The site addressed here, on the protein-export protein SecB from Parvularculaceae, poses a mixed chemical problem. An exposed strand offers backbone hydrogen bonds, but it is flanked by acidic side chains and by helices bearing leucine and methionine, so a binder meets backbone, charge and nonpolar surface together. All structures and outcomes below are computed predictions, with no experiment behind them.

Target sequence: MSETPPNDQQPTSDQPVMRAMSQYLKDLSFESPGAPQSLMSNLPAPEVEVGVDVNARRVGPDQYEVELACNATSTRDGETVFVVETNYAGLFLIQNVPDDQMEPLLLVEAPRLLFPFARQIVASATKEGGFPPLMLEPLDFAGMYRMQRARAAEGAMPNGNA

Starting design, an 85-residue minibinder: DEDRERIREEAEERAERAVEIRSRSRERRRRLRRRERGEDEDEDDEDEIRLMFYILKIPNENGEMVTVIIEFRPNGNELEYDIVI

Folding the sequences together gives this model.
């Protein structure tokens, strides 16, 4: 880091920066074990359960990968109708952000940006499976993060009866 | 409140099943990463931070859908969970 670009003017400020440098699909799977019978008309609507994992890691100077894994399992009468799993990720440049604000950016803002794309991937995969497209509902990443933080704070304060 | 207790019991049942399914998916992803990196040890991603949750909709007595959130946390080889109604 001893060399700087030959630029006599750096209009840099200490303003926070967060930019999506690239986005990419890391994993996609779709299984429909009961086809074609599961595709018959007039069947009762299946139940759908949705799982969401957000994983963030540093991969270089000021560079972070955020993975948004969305998984949905559809069942009817205790039998699997379909399973779809996707891992959609982005590479983010993050600069001039205080340390205590990094987690919200990585676990709330980044997945919020990635979600519409992951949602479309899930919808497309289920549509190609012959089902009505599964449109994931908007997720409250901020709420999930706050719950995680509140629970961690309770475990970190064992003194006294609150 | 019997309706709230019923919803909690249903959520717990689904959480137990989800633990098993999610553990298999998590292990599959770890195996794929190890193959790409050429590492064969159990390595925790110490630089990795995570959110892991399930979202369920369970009807109450009035037919209104109640959103139930299950937060998962790894504890060694196990996944623990908490249920929020």
């Amino acid at each position: 880091m001893s060399e700087t670009p030959p630029n006599d003017q750096q209009p840099t400020s200490d303003q926070p920066v967060m930019r999506a440098m690239s986005q990419y699909l890391k994993d996609l799977s779709f299984e429909s074990p009961g086809a074609p019978q599961s595709l018959m008309s007039n069947l009762p609507a299946p139940e759908v359960e949705v799982g969401v994992d957000v994983n963030a890691r540093r991969v270089g100077p000021d560079q972070y990968e955020v993975e948004l894994a969305c998984n949905a399992t559809s069942t009817r009468d205790g039998e699997t109708v379909f399973v779809v799993e996707t891992n959609y990720a982005g590479l983010f440049l993050i600069q001039n952000v205080p340390d205590d604000q990094m987690e919200p950016l990585l676990l709330v803002e980044a997945p919020r940006l990635l979600f519409p794309f992951a949602r479309q991937i899930v919808a497309s995969a289920t549509k190609e499976g012959g089902f009505p497209p599964l449109m994931l509902e908007p997720l409250d990443f901020a709420g999930m993060y706050r719950m995680q933080r509140a629970r961690a704070a309770e475990g970190a304060m064992p003194n006294g009866n609150a | 409140d019997e309706d709230r207790e019923r919803i909690r019991e249903e959520a717990e049942e689904r959480a137990e099943r989800a633990v098993e399914i999610r553990s298999r998916s998590r292990e599959r992803r770890r195996r794929l990463r190890r193959r790409e990196r050429g590492e064969d040890e159990d390595e925790d991603d110490e630089d990795e931070i995570r959110l892991m949750f399930y979202i369920l909709k369970i009807p109450n007595e009035n037919g209104e859908m109640v959103t139930v959130i299950i937060e998962f946390r790894p504890n060694g080889n196990e996944l623990e969970y908490d249920i929020v109604i």

The binder's first strand pairs with SecB's strand from Val50 to Ala56, while its first helix presents arginines to the target's acidic residues. Each mutant is made from and compared with the reference, the best design so far, which is initially the starting design.

## Phe53 to Asn

Binder Phe53, in the first strand, pairs its backbone with target Val52 and rests against target Met144. With asparagine here, computed binding goes down. The mutant cannot be placed on SecB with confidence, so its contacts are unknown. A small polar amide is probably a poor substitute for a ring beside methionine.

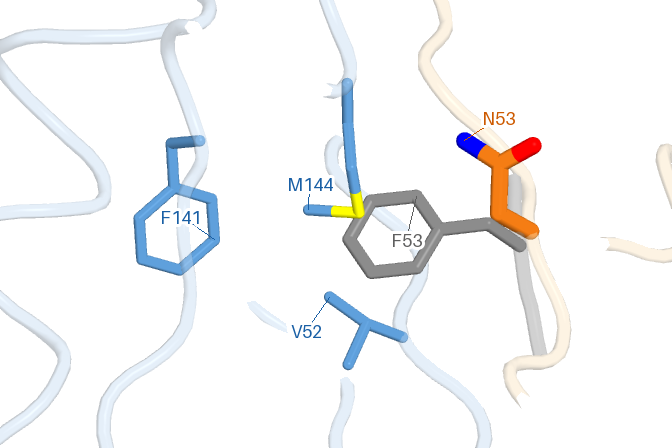
Phe53 to Asn near target Val52, Phe141 and Met144, with the old side chain gray, the new one orange and target residues blue. Only one of the repeated predictions is pictured each time, with dashes for its possible hydrogen bonds; a bond that most other predictions lack is treated as absent in the text.

## Arg50 to Asn

In the same strand, binder Arg50 touches and hydrogen-bonds to target Asn55, and its backbone bonds to target Gln148. The edit to asparagine is strongly favored by the calculation and is carried into the reference. Asn50 keeps only the Gln148 bond, while binder Arg29 gains contact with target Ala69 and Asn87, and binder Arg33 with target Arg57. The shorter side chain may let the helix settle against the target's sheet.

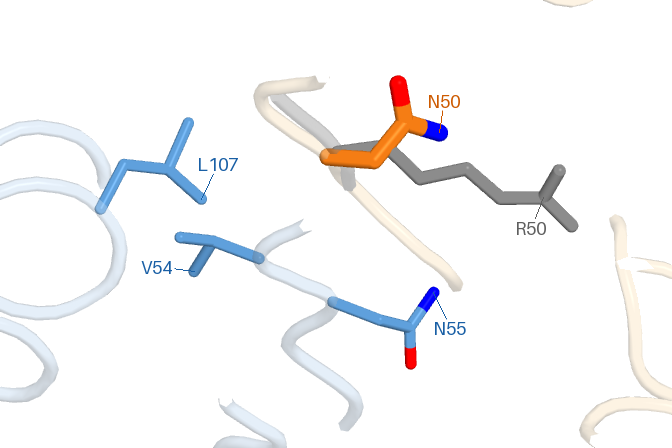
Arg50 to Asn, with target Val54, Asn55 and Leu107.

## Leu56 to Ser

Leu56 of the binder's first strand lies against target Glu49. Serine in its place is disfavored by the calculation. It still touches Glu49 and adds a hydrogen bond, while binder Arg29 leaves target Asp53, Ala69 and Asn87 for Glu67. A hydrogen bond that competes with water may not repay the loss of leucine's bulk.

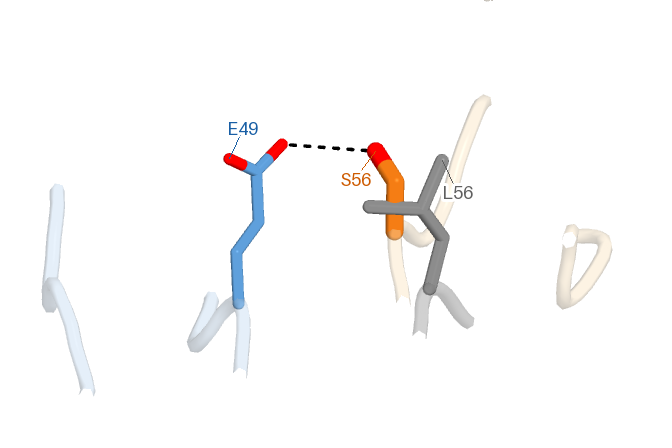
Leu56 to Ser beside target Glu49.

## Arg33 to Glu

On the binder's first helix, Arg33 forms a salt bridge with target Glu67 but also presses against the like-charged target Arg57. Reversing its charge sends computed binding sharply down. Glu33 pairs with Arg57, yet the Glu67 bridge is gone, as are those from binder Arg28 and Arg29 to target Asp27 and Asp53. An added acid probably unsettles the helix on this largely acidic surface.

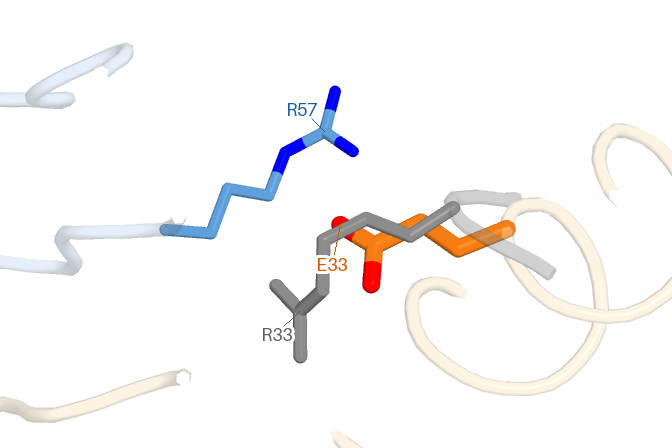
Arg33 to Glu beside target Arg57, with the old binder laid onto the new pose.

## Arg28 to Lys

Binder Arg28 reaches from the helix to form a salt bridge with target Asp27. Changing it to lysine lowers computed binding. Lys28 has the same charge but finds no lasting partner on SecB, which suggests that the bridge needs arginine's reach and broad guanidinium group.

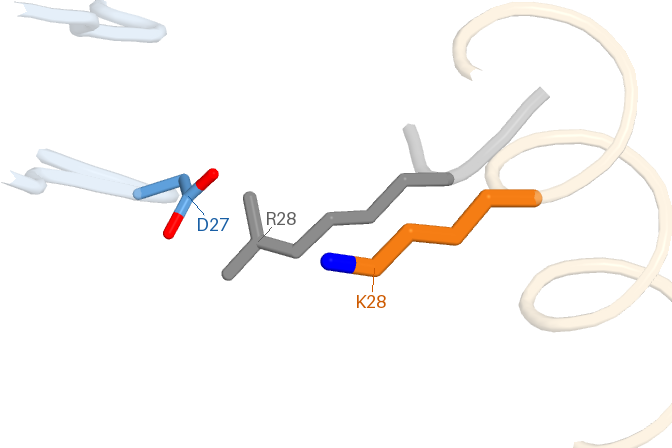
Arg28 to Lys, with target Asp27.

## Arg33 to Gln

This edit neutralizes binder Arg33, which bridges to target Glu67 and touches target Arg57. The calculation disfavors it. Gln33 stays against Arg57 without the bridge, and binder Arg29 shifts from target Asp53 toward Asn55 and Glu67. Together with the larger loss for glutamate, this implies that a positive charge is useful here despite the neighboring arginine.

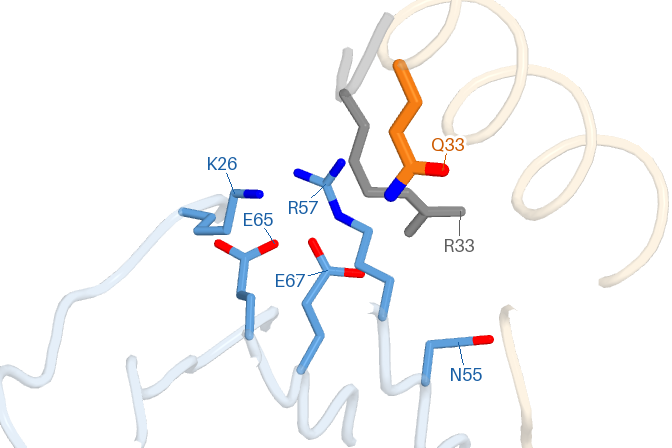
Arg33 to Gln among target Lys26, Asn55, Arg57, Glu65 and Glu67.

## Arg14 to Leu

Earlier in the helix, binder Arg14 forms salt bridges with target Glu47 and Glu49. Computed binding falls steeply with leucine. Leu14 still touches Glu49 but cannot complement either acid, the likely cause of the drop. Binder Arg29 also loses its hold on the target's sheet.

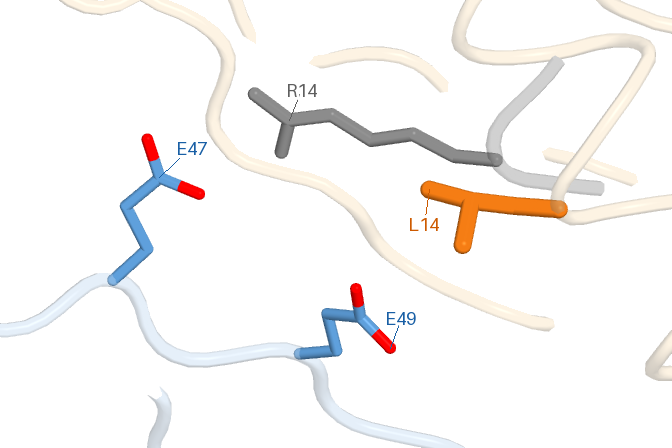
Arg14 to Leu, with target Glu47 and Glu49.

## Phe53 to Met

Methionine replaces binder Phe53, the backbone partner of target Val52 and neighbor of target Met144. This mutant is strongly disfavored by the calculation. Met53 retains those contacts, so they do not explain the result, although binder Arg29 again loses its partners. Since asparagine also fares poorly, the position may need a rigid aromatic ring.

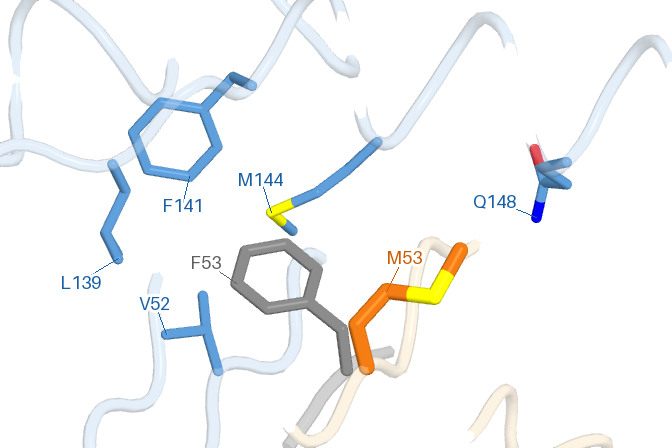
Phe53 to Met among target Val52, Leu139, Phe141, Met144 and Gln148.

## Arg22 to Met

Binder Arg22, in the first helix, sits over target Gly51 and forms a salt bridge with target Asp53. With methionine, computed binding goes up, and the reference now carries both Asn50 and Met22. The new side chain gives up the bridge and covers target Gly51 and Val52. Glycine leaves the strand's surface open, which plausibly suits a flexible nonpolar group, and binder Arg29 still pairs with Asp53.

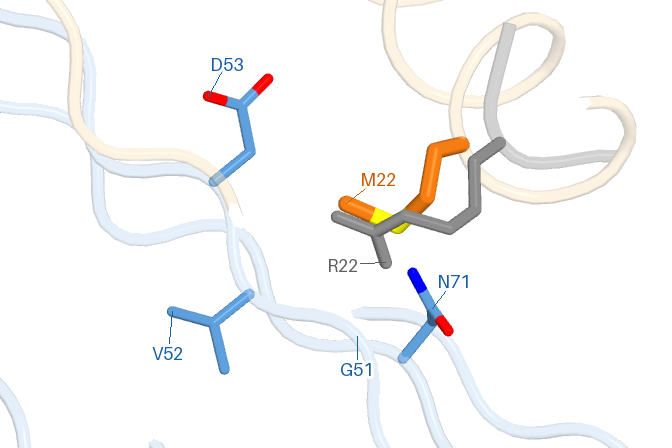
Arg22 to Met, with target Gly51, Val52, Asp53 and Asn71.

## Leu51 to Val

In the binder's first strand, Leu51 pairs its backbone with target Val54 and touches target Met144, Tyr145 and Gln148. Valine leaves computed binding about level, so the reference keeps leucine. Val51 preserves the pairing and exchanges target Gln148 for Leu107, apparently an even trade.

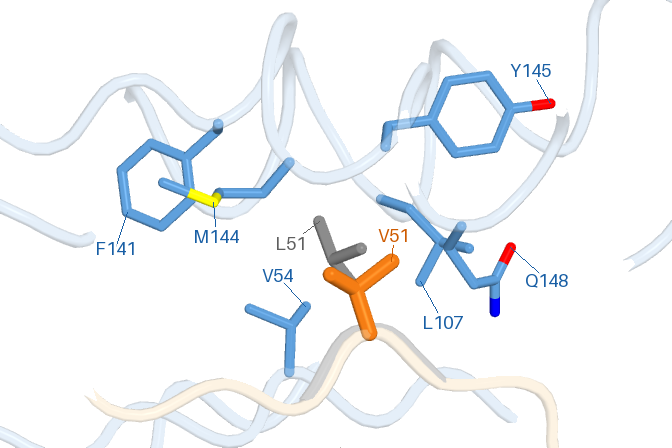
Leu51 to Val among target Val54, Leu107, Phe141, Met144, Tyr145 and Gln148.

## Tyr54 to Lys

Binder Tyr54 extends from the first strand along target Glu49, Val50 and Gly51, hydrogen-bonding to Glu49. The calculation disfavors lysine here. Lys54 gains a salt bridge to Glu49 but loses Val50, and binder Arg29 loses its bridge to target Asp53. The ring's flat coverage of the strand seems worth more than the new charge pair.

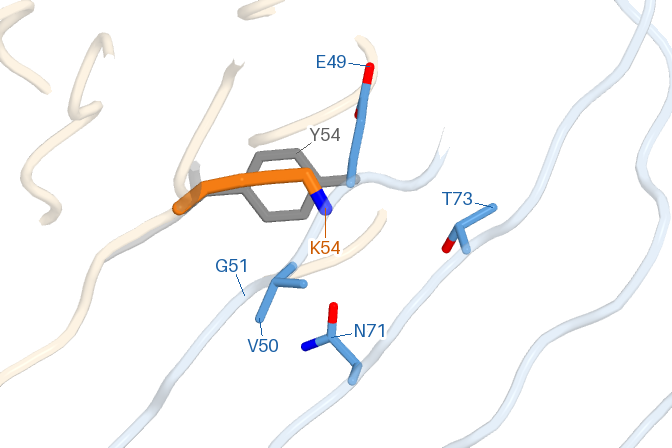
Tyr54 to Lys, with target Glu49, Val50, Gly51, Asn71 and Thr73.

## Glu48 to Lys

Glu48, in the binder loop before the first strand, touches target Asn55 and lies near the like-charged target Glu67. The switch to lysine makes little difference to computed binding and is not kept. Lys48 removes that repulsion and touches target Asn55 and Arg57, while binder Arg33 loses contact with Arg57. These effects may cancel.

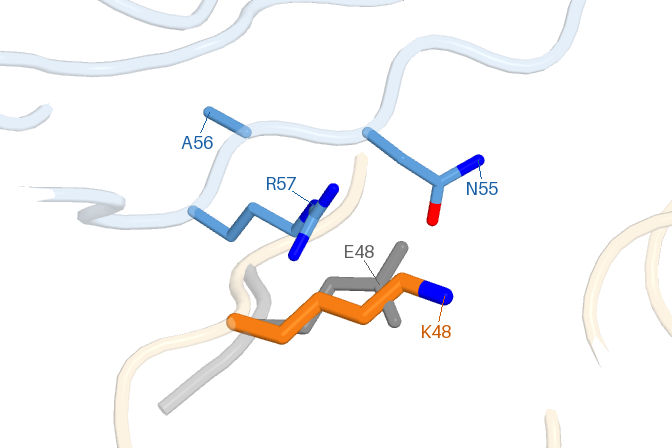
Glu48 to Lys beside target Asn55, Ala56 and Arg57.

## Leu51 to His

Histidine is placed at binder Leu51, which meets target Val54, Met144, Tyr145 and Gln148. The calculation has no clear preference, and leucine stays. His51 holds all of these but Tyr145, while binder Arg14 loses its bridge to target Glu47. As with valine, the backbone pairing survives, and it may matter more than the exact side chain.

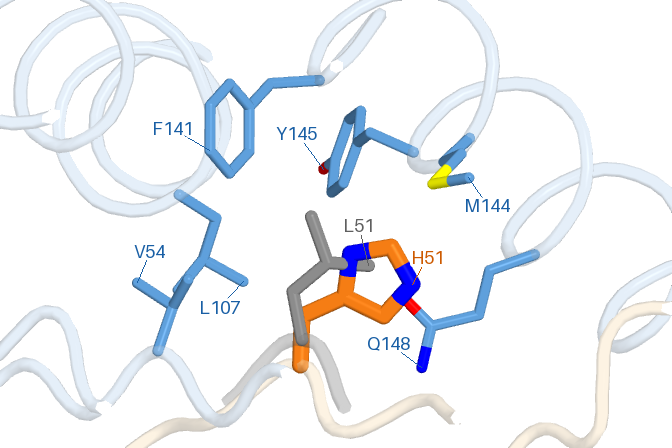
Leu51 to His among target Val54, Leu107, Phe141, Met144, Tyr145 and Gln148.

## Ile49 to Tyr

At the start of the binder's first strand, Ile49 pairs with target Ala56 and nestles against target Glu103, Leu106 and Leu107. Computed binding is essentially unchanged with tyrosine, and the reference stands. Tyr49 reaches the same residues, suggesting that this patch has room for a ring but gains little from one.

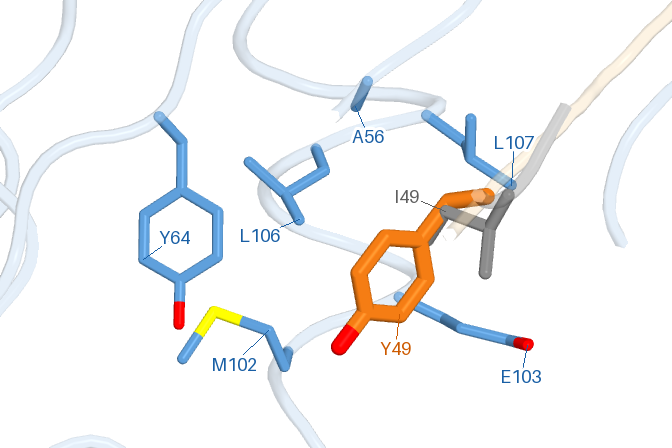
Ile49 to Tyr, with target Ala56, Tyr64, Met102, Glu103, Leu106 and Leu107.

## Lys57 to Gln

Farther along that strand, binder Lys57 forms a salt bridge with Glu137 in a target loop. Glutamine is neutral in the calculation and is not adopted. Gln57 makes no persistent contact with SecB, so the bridge probably contributes little, as is common for charge pairs exposed to water.

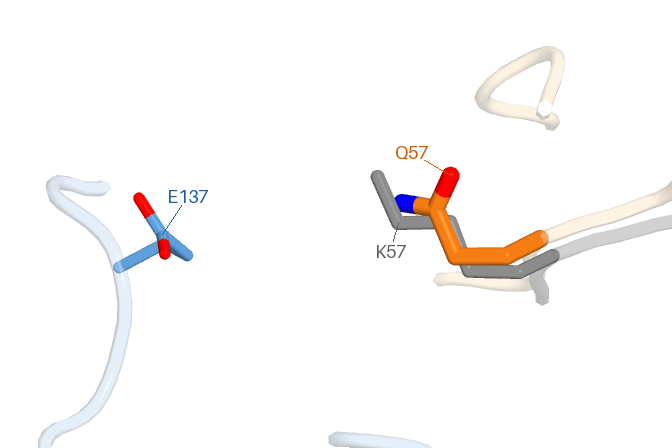
Lys57 to Gln beside target Glu137.

## Ile69 to Thr

Ile69, in the binder's second strand, leans on target Met144. With threonine, computed binding holds steady, and the reference is unchanged. Thr69 still touches Met144, and binder Phe53 gains contact with target Phe141. A smaller branched side chain appears sufficient here.

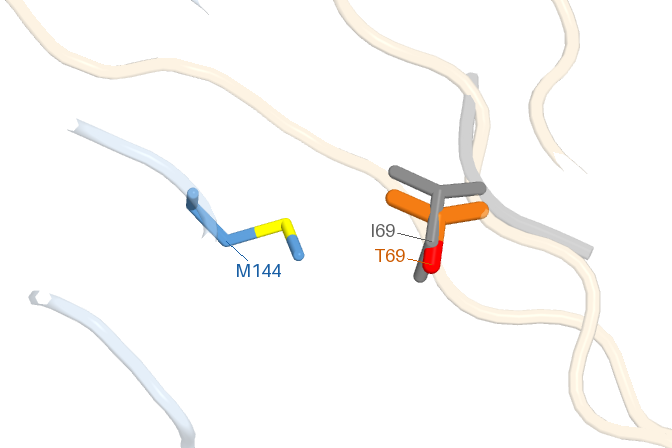
Ile69 to Thr, with target Met144.

## Arg29 to Leu

From the first helix, binder Arg29 bridges to target Asp53 and lies against target Ala69 and Asn87. Leucine is neither favored nor disfavored by the calculation, so arginine remains. Leu29 only grazes target Asn55, Glu67 and Asn87, but binder Arg26 takes over the Asp53 bridge, which may compensate. This cautions against blaming earlier losses on Arg29's contacts alone.

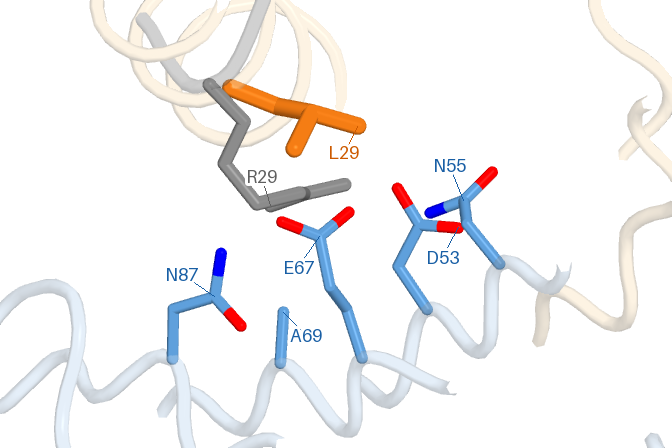
Arg29 to Leu among target Asp53, Asn55, Glu67, Ala69 and Asn87.

## Asp47 to Leu

Asp47, in the binder's second helix, makes only glancing contact with target Ala56 and Arg57. Computed binding stays about the same with leucine, and the edit is not carried forward. Leu47 adds a backbone hydrogen bond to target Arg58 and touches target Tyr64, while binder Glu48 leaves target Asn55. The contacts do not explain why the additions bring no gain.

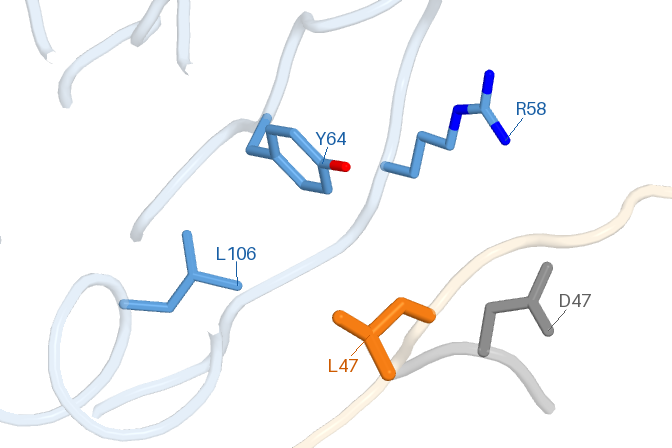
Asp47 to Leu, with target Arg58, Tyr64 and Leu106.

## The resulting design and the site's preferences

The best design combines Arg50 to Asn with Arg22 to Met. The calculation strongly favors it over the start, and its interface is predicted with confidence.

Final sequence: DEDRERIREEAEERAERAVEIMSRSRERRRRLRRRERGEDEDEDDEDEINLMFYILKIPNENGEMVTVIIEFRPNGNELEYDIVI

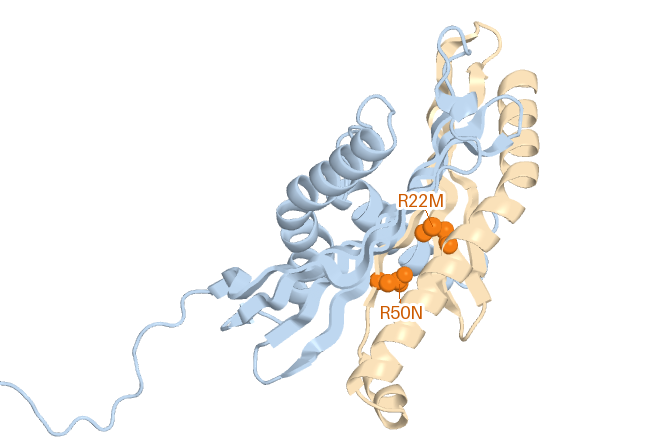
The whole final complex, with SecB pale blue, the binder pale orange and side chains that differ from the start as orange spheres.

The predictions favor a binder strand whose positions 49, 51, 53 and 55 pair with SecB's backbone. Along it, they prefer aromatic rings at 53 and 54, leucine over serine at 56, and compact asparagine over arginine at 50. On the binder's helix, they favor arginines at 14, facing target Glu47 and Glu49, at 28, facing target Asp27, and at 33, facing target Glu67, with nonpolar methionine at 22 over target Gly51 and Val52. Binder positions 29, 47, 48, 49, 51, 57 and 69 tolerate the substitutions tried.

By these predictions, the edits to avoid are removing either aromatic ring, losing the positive charge at 14 or 33, and substituting lysine at 28. A new salt bridge or hydrogen bond is not enough to raise computed binding, and should be weighed against the contacts it replaces.